# Mutating a nanobody against a Rhodococcus MarR family regulator

Target, a winged helix-turn-helix transcriptional regulator: MQLLDIHHRLGLEHRTLTRTIDSALRRHGLTHAKFEILDALVSATTAMAIVPLATKLQRHWTTTSSTVERLEAQGLVTRNKNPDNRRQSLVETTARGRAVYSAAQQSLLTLIESP

Starting nanobody (VHH): QVQLVQSGGGLVQAGGSLRLSCAASVRLSSILLMGWYRQAPGKQRELVADILNFGNTTYADSGKGRFTISRDNAKNTVYLQMNRLKPEDTAVYYCHAVYRRGGIDEAWGQGTQVTVSS

Backbone model:
């Protein structure tokens, strides 16, 4: 009984935290998948092709490509042909994308650092 | 509305160094992104470097390895250290900030001339 009760309470706390994180990201027009891509691009400090980006995030390249398209539609990233390999596109953040990422990161840190 | 006041710049010989400064009218913690753009005659304004509130930096290829962006929160100032300057770096340099004011808004500094002689 006590162990099952503890398991239930941890589950409730996890779902509450997940909901709070999702709400904070949504206020910036982001999903968890979109935030992950922006975070990877900002951390890399260079443009990335879709397959390396998907590999870094441990996701399928089609899912990553789909999310990048949505970010591009929001004006948060751009895609350009790789001048050294015209069969691949390189993804990089826009200034607006970096600003939105900065705002989202600030919101998430505030949640984590609150007593 | 955020105001940005630039200082620094001037004439320097190739191989020299300059540091540009940009002071903001608000605490830097309330600004999402600050950075530097430059515009040479007949060219479009291009990113040189920017820095996010939490310290991540982005550099254009033209200055990578030679230029360093940094911030001093106590002085509400962002700096661009430019080393090993080349004649190709000759341009007007503009400080830029992106901040929240209802939506997302931006501010620009007045510009400062950097001239690198051969």
């Amino acid at each position: 009984m006590q162990l099952l009760d503890i398991h239930h309470r941890l589950g409730l706390e996890h779902r509450t935290l997940t909901r709070t994180i999702d709400s904070a990201l949504r206020r910036h027009g982001l999903t968890h998948a979109k935030f992950e891509i922006l975070d990877a691009l900002v951390s890399a400090t260079t443009a990335m092709a879709i397959v390396p980006l998907a590999t870094k995030l441990q996701r399928h390249w089609t899912t990553t490509s789909s999310t990048v398209e949505r970010l591009e539609a929001q004006g948060l990233v751009t895609r350009n042909k790789n001048p050294d390999n015209r069969r691949q596109s390189l993804v990089e953040t826009t200034a607006r994308g970096r600003a939105v990422y900065s705002a989202a990161q600030q919101s998430l840190l505030t949640l984590i650092e609150s007593p | 509305q955020v105001q940005l006041v630039q200082s620094g710049g001037g004439l320097v010989q190739a191989g020299g160094s300059l540091r540009l400064s940009c002071a903001a009218s608000v605490r830097l913690s309330s600004i999402l992104l600050m950075g530097w753009y430059r515009q040479a005659p007949g060219k479009q304004r291009e990113l040189v470097a920017d820095i996010l509130n939490f310290g991540n930096t982005t550099y254009a290829d033209s200055g990578k390895g030679r230029f360093t962006i940094s911030r001093d929160n106590a002085k509400n100032t962002v700096y661009l250290q430019m080393n090993r300057l080349k004649p190709e770096d000759t341009a007007v340099y503009y400080c830029h900030a992106v901040y929240r004011r209802g939506g997302i808004d931006e501010a620009w500094g007045q510009g400062t001339q950097v001239t690198v002689s051969s």

The site was mainly the target helix running through R98 to L109, with V42 alongside. Binder L32 and L33 in CDR1, D50, L52 and F54 in CDR2, and V98 in CDR3 lay against that helix, and D50 formed a salt bridge with target R98. Numbering is sequential along each chain and follows no antibody scheme.

Nothing was assayed: all structures and effects on binding were predicted by a model. Each mutant was compared with the parent, the best design up to that point.

## L52Q + F54Y

L52Q + F54Y was a large predicted loss for binding. In the parent's CDR2, L52 packed against target V42, R98 and Y101, and F54 against Q105, Q106 and L109. Both replacements added polarity, but the mutant could not be placed reliably, and neither could be blamed individually.

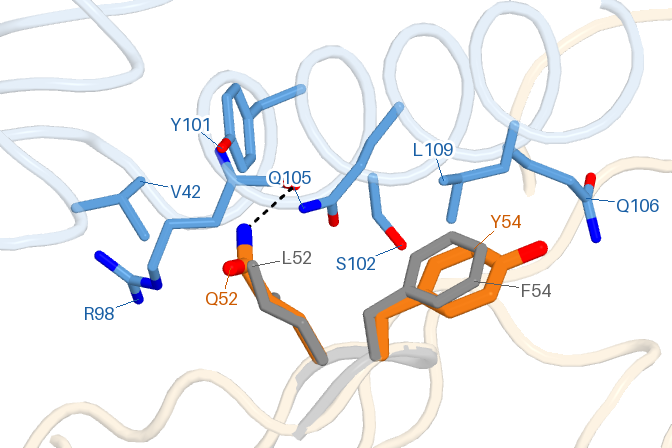
L52Q + F54Y near target V42, R98, Y101, Q105, Q106 and L109, with old side chains gray, new ones orange and target residues blue. Dashes in these pictures mark polar contacts in a single prediction; a bond that most other predictions lack is treated as absent in the text.

## F54W

For F54W, predicted binding was much lower. No dependable pose emerged. Tryptophan is aromatic too, but its fused rings may have been too bulky for the spot phenylalanine occupied against target Q105, Q106 and L109.

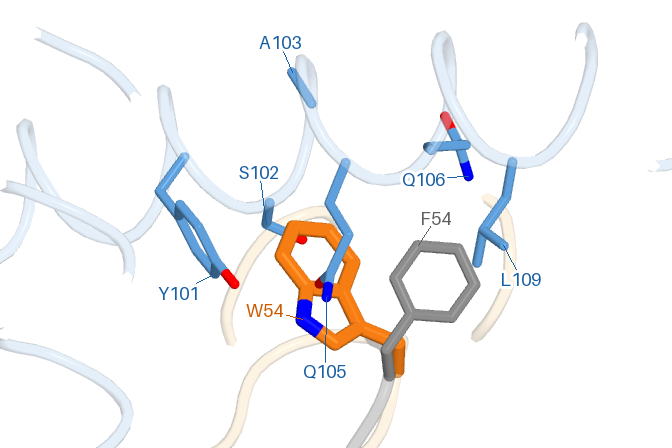
F54W overlaid on the parent's pose, beside target Q105, Q106 and L109.

## T57H

As far as modelled binding went, T57H was strongly detrimental. T57 in CDR2 had no steady target contact, so contacts did not explain why the mutant's placement became uncertain. Losing a β-branched residue may have disturbed the nanobody's local structure.

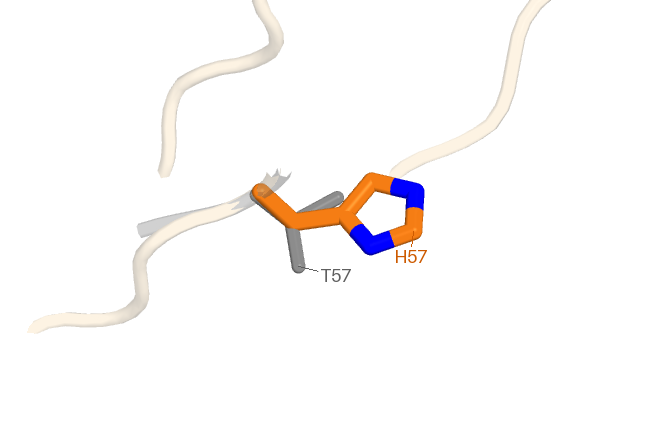
T57H overlaid on the parent's pose, with no target residue near enough to draw.

## F54T

With F54T, predicted affinity fell sharply. The model found no convincing complex. Small, polar threonine probably could not cover target L109 and the neighboring glutamines as the ring had.

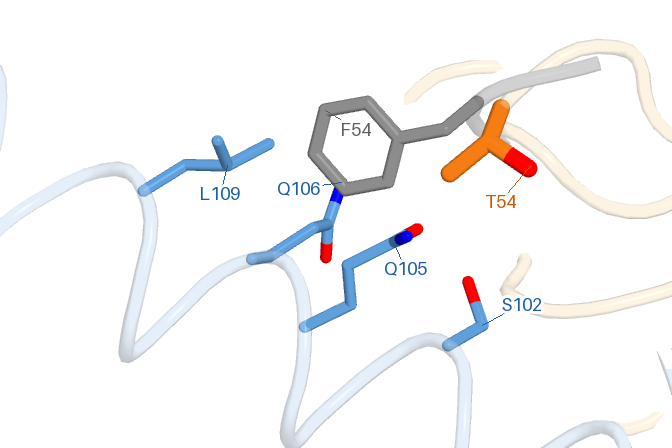
F54T with target Q105, Q106 and L109.

## L32V + N56G

The computed hold on the target was far looser with L32V + N56G. In the parent, L32 packed on target S102 and A103 and hydrogen-bonded to S102 through its backbone, while N56 in CDR2 rested on target V42. Both side chains shrank, plausibly costing packing, but the pose was unreliable and their effects could not be separated.

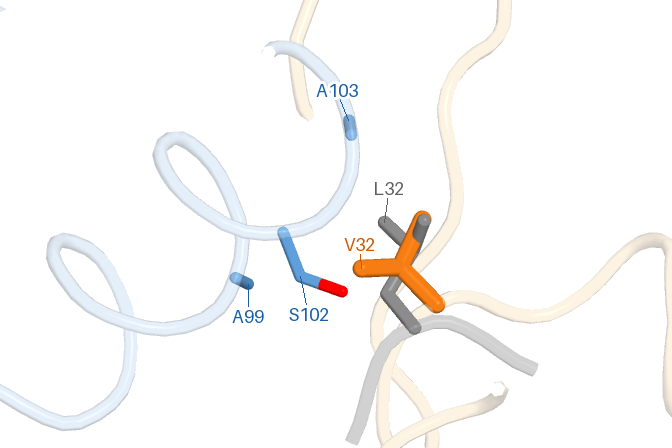
The L32V mutation with target A99, S102 and A103.

## T58Y + R100N

T58Y + R100N was a predicted gain for binding. T58 in CDR2 had packed on target R98; tyrosine kept that contact and added a hydrogen bond to E92, on a target strand. In CDR3, binder R100 had only grazed target H28 and A103, and asparagine made no lasting contact.

Tyrosine's long reach and hydroxyl suit an arginine with a carboxylate nearby, making it a plausible source of the gain, though neither mutation was tested alone. This mutant became the parent.

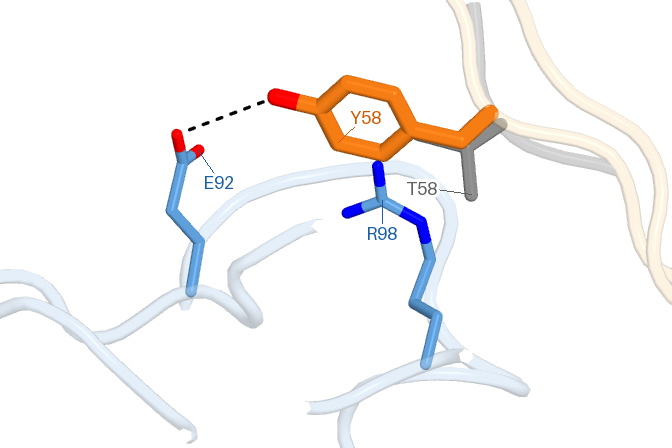
The T58Y mutation with target E92 and R98.

## L32P

For L32P, predicted binding was lower. Proline kept the backbone hydrogen bond to target S102 and the packing on A103, but packed on A99 in place of S102, which binder L52 now touched. With so much preserved, the cost may have come from proline constraining CDR1. Leucine stayed.

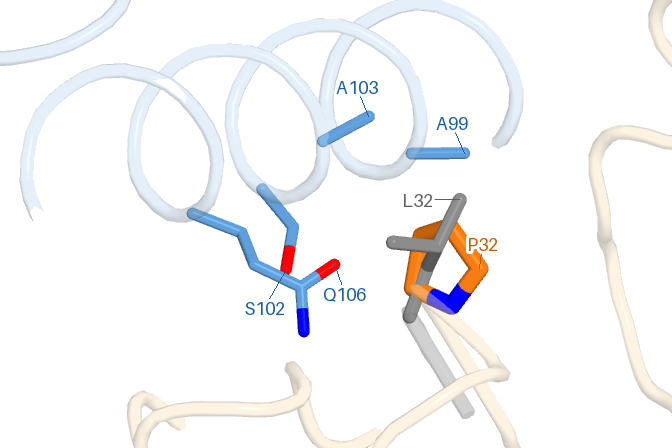
L32P with target A99, S102, A103 and Q106.

## F54Y

In the model, F54Y was about neutral for binding. Tyrosine packed on target Q105, Q106 and L109, as phenylalanine had. The six-membered ring appeared to be what mattered, with the hydroxyl adding no evident benefit. The parent kept F54.

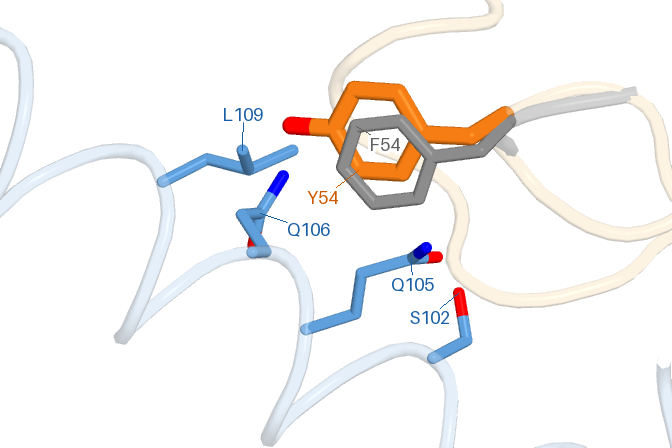
F54Y with target Q105, Q106 and L109.

## L32T + N53H

With L32T + N53H, expected affinity dropped steeply. Threonine replaced the leucine covering target S102 and A103, while histidine enlarged a CDR2 residue that had only brushed S102 and Q106. Lost hydrophobic packing or crowding could have been responsible, but no trustworthy pose was available to distinguish them.

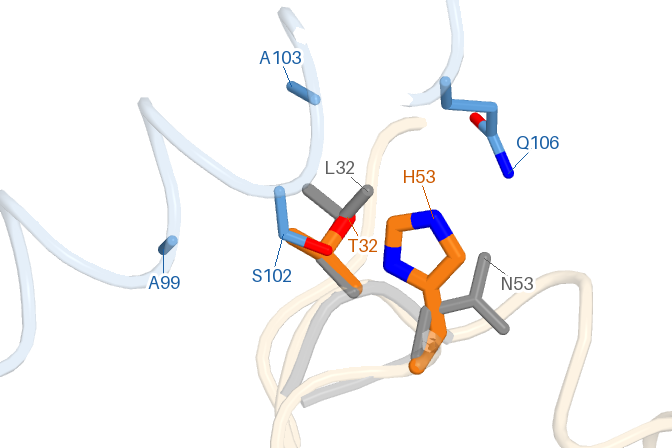
L32T + N53H overlaid on the parent's pose, near target A99, S102, A103 and Q106.

## N56E

N56E left the predicted hold on the target much looser. Asparagine had packed on target V42, and the mutant had no well-defined placement. A longer, charged side chain may have been a poor neighbor for that valine.

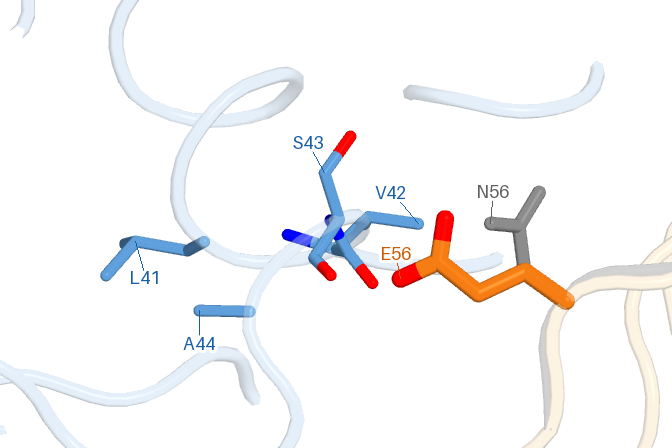
N56E overlaid on the parent's pose, near target L41, V42, S43 and A44.

## N56L

N56L was a major predicted loss for binding. Leucine might seem a natural partner for target V42, yet the pose was again uncertain. Since charged and hydrophobic replacements both fared badly, asparagine's particular shape or backbone preferences may have supported the CDR2 turn.

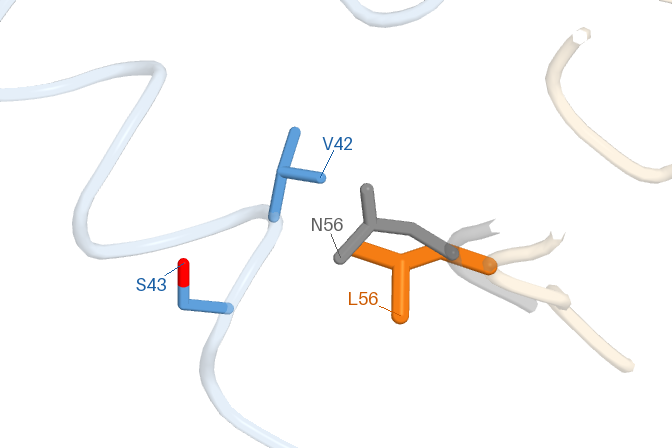
N56L with target V42 and S43.

## L52Q

For L52Q, predicted binding was higher. Leucine had packed on target V42, R98 and Y101. Glutamine retained only the R98 packing but hydrogen-bonded to S102, and binder L33 gained contact with target A95. An amide able to pair with the serine hydroxyl apparently outweighed the lost packing. This mutant became the parent.

L52Q + F54Y had fared badly in the starting design, although neither mutation hurt singly once T58Y + R100N was present. The difference could have reflected either the background or the pairing.

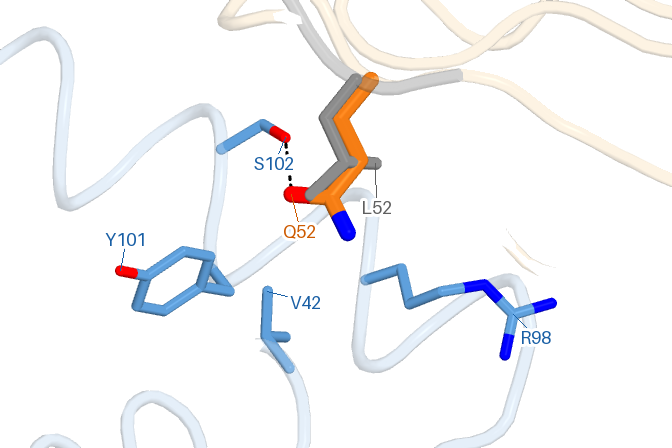
L52Q with target V42, R98, Y101 and S102.

## F54T + Y58N

As for computed binding, F54T + Y58N was highly detrimental. It removed the ring against target Q105, Q106 and L109, along with the tyrosine that hydrogen-bonded to E92 and packed on E92 and R98. No credible pose remained. F54T had already been very damaging alone, so the cost of Y58N was unknown.

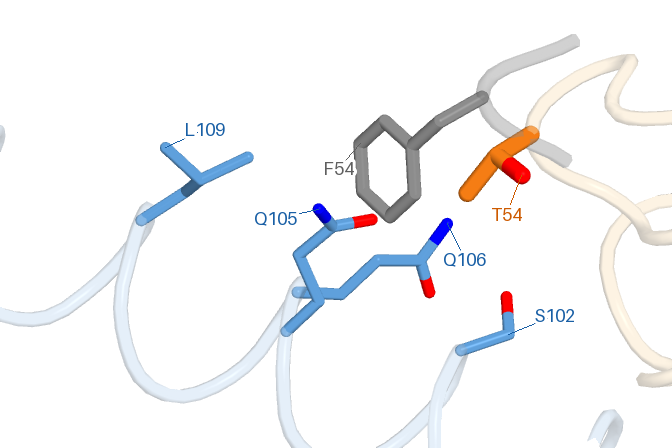
The F54T mutation with target Q105, Q106 and L109.

## F54S

With F54S, modelled affinity fell a long way. Serine made only glancing contact with target Q105 and no longer reached Q106 or L109. Binder Q52 also lost its hydrogen bond to target S102, suggesting that the ring helped position the rest of CDR2.

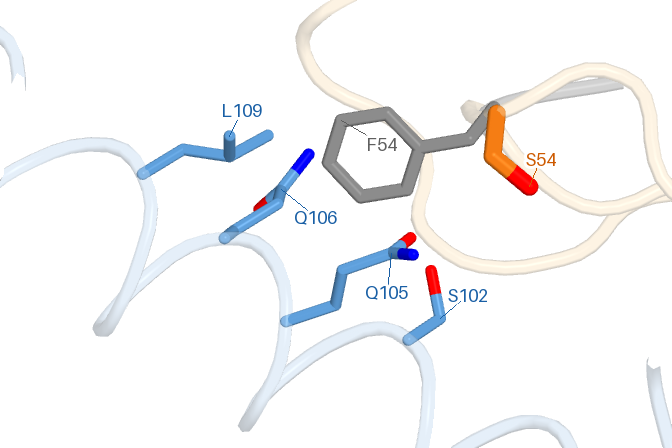
F54S with target S102, Q105, Q106 and L109.

## L32Y

The predicted hold on the target was looser with L32Y. Tyrosine kept both the backbone hydrogen bond to target S102 and the packing on S102 and A103. The contacts therefore offered no explanation, though leucine's shape may simply have fitted these small residues better. It was retained.

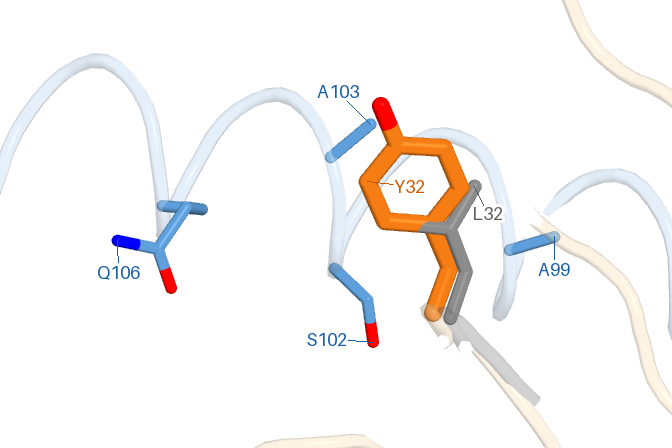
L32Y with target A99, S102, A103 and Q106.

## V98M

V98M was a predicted gain for binding. Binder V98 in CDR3 had packed only on target A99, whereas methionine also reached A95 and R96. Binder I104 gained packing on target A99 and V100. The longer, flexible side chain probably filled space over the alanines and helped CDR3 settle against the helix. The mutation was kept.

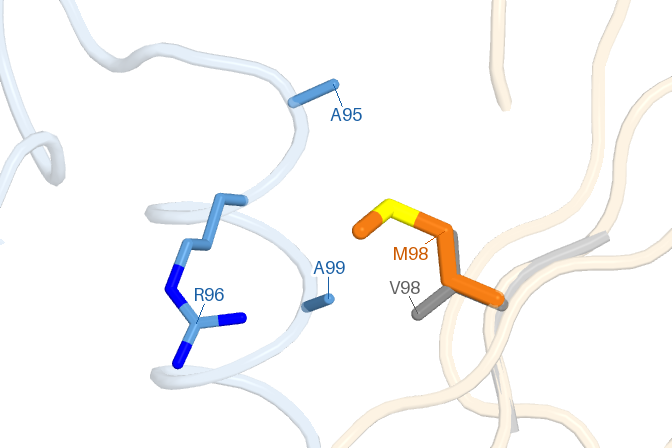
Binder V98M with target A95, R96 and A99.

## The resulting design

The best design carried L52Q + T58Y + V98M + R100N. Its predicted binding was far better than the starting nanobody's, and its interface was modelled with confidence. In that complex, binder Q52 also touched target V42 and hydrogen-bonded to the backbone of R98, while binder N53 hydrogen-bonded to target S102.

Final sequence: QVQLVQSGGGLVQAGGSLRLSCAASVRLSSILLMGWYRQAPGKQRELVADIQNFGNTYYADSGKGRFTISRDNAKNTVYLQMNRLKPEDTAVYYCHAMYNRGGIDEAWGQGTQVTVSS

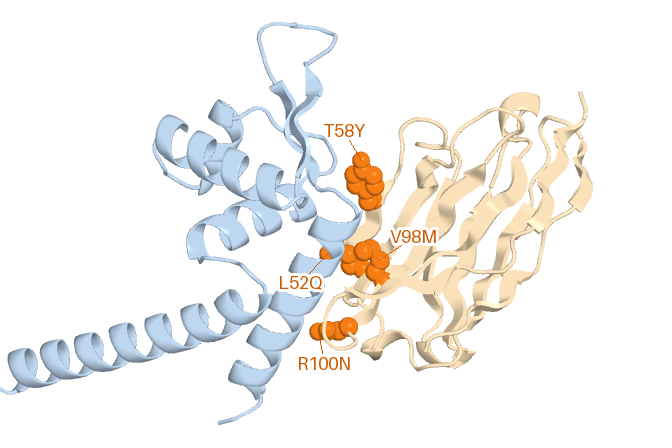
The whole final complex, with the target pale blue, the binder pale orange and side chains that differ from the start as orange spheres.

## What this target wants from a binder

The predictions favored nonpolar cover along the helix, with well-placed polar partners. Binder position 54 needed a six-membered aromatic ring, F or Y, against target Q105, Q106 and L109. Over the target's alanines, leucine did best at binder position 32 and methionine beat valine at 98, with L33 and I104 adding packing.

Among polar contacts, the models favored binder Q52 facing target S102. Binder Y58 bridged target E92 and R98, although its benefit was seen only together with R100N. The salt bridge from binder D50 to target R98 and the backbone hydrogen bonds from binder S29 and L32 to target Q106 and S102 were present in both the starting and final designs.

The predictions argued against small polar residues or tryptophan at binder position 54, proline or tyrosine at 32, glutamate or leucine at 56, and histidine at 57, even though that last position made no steady contact with the target.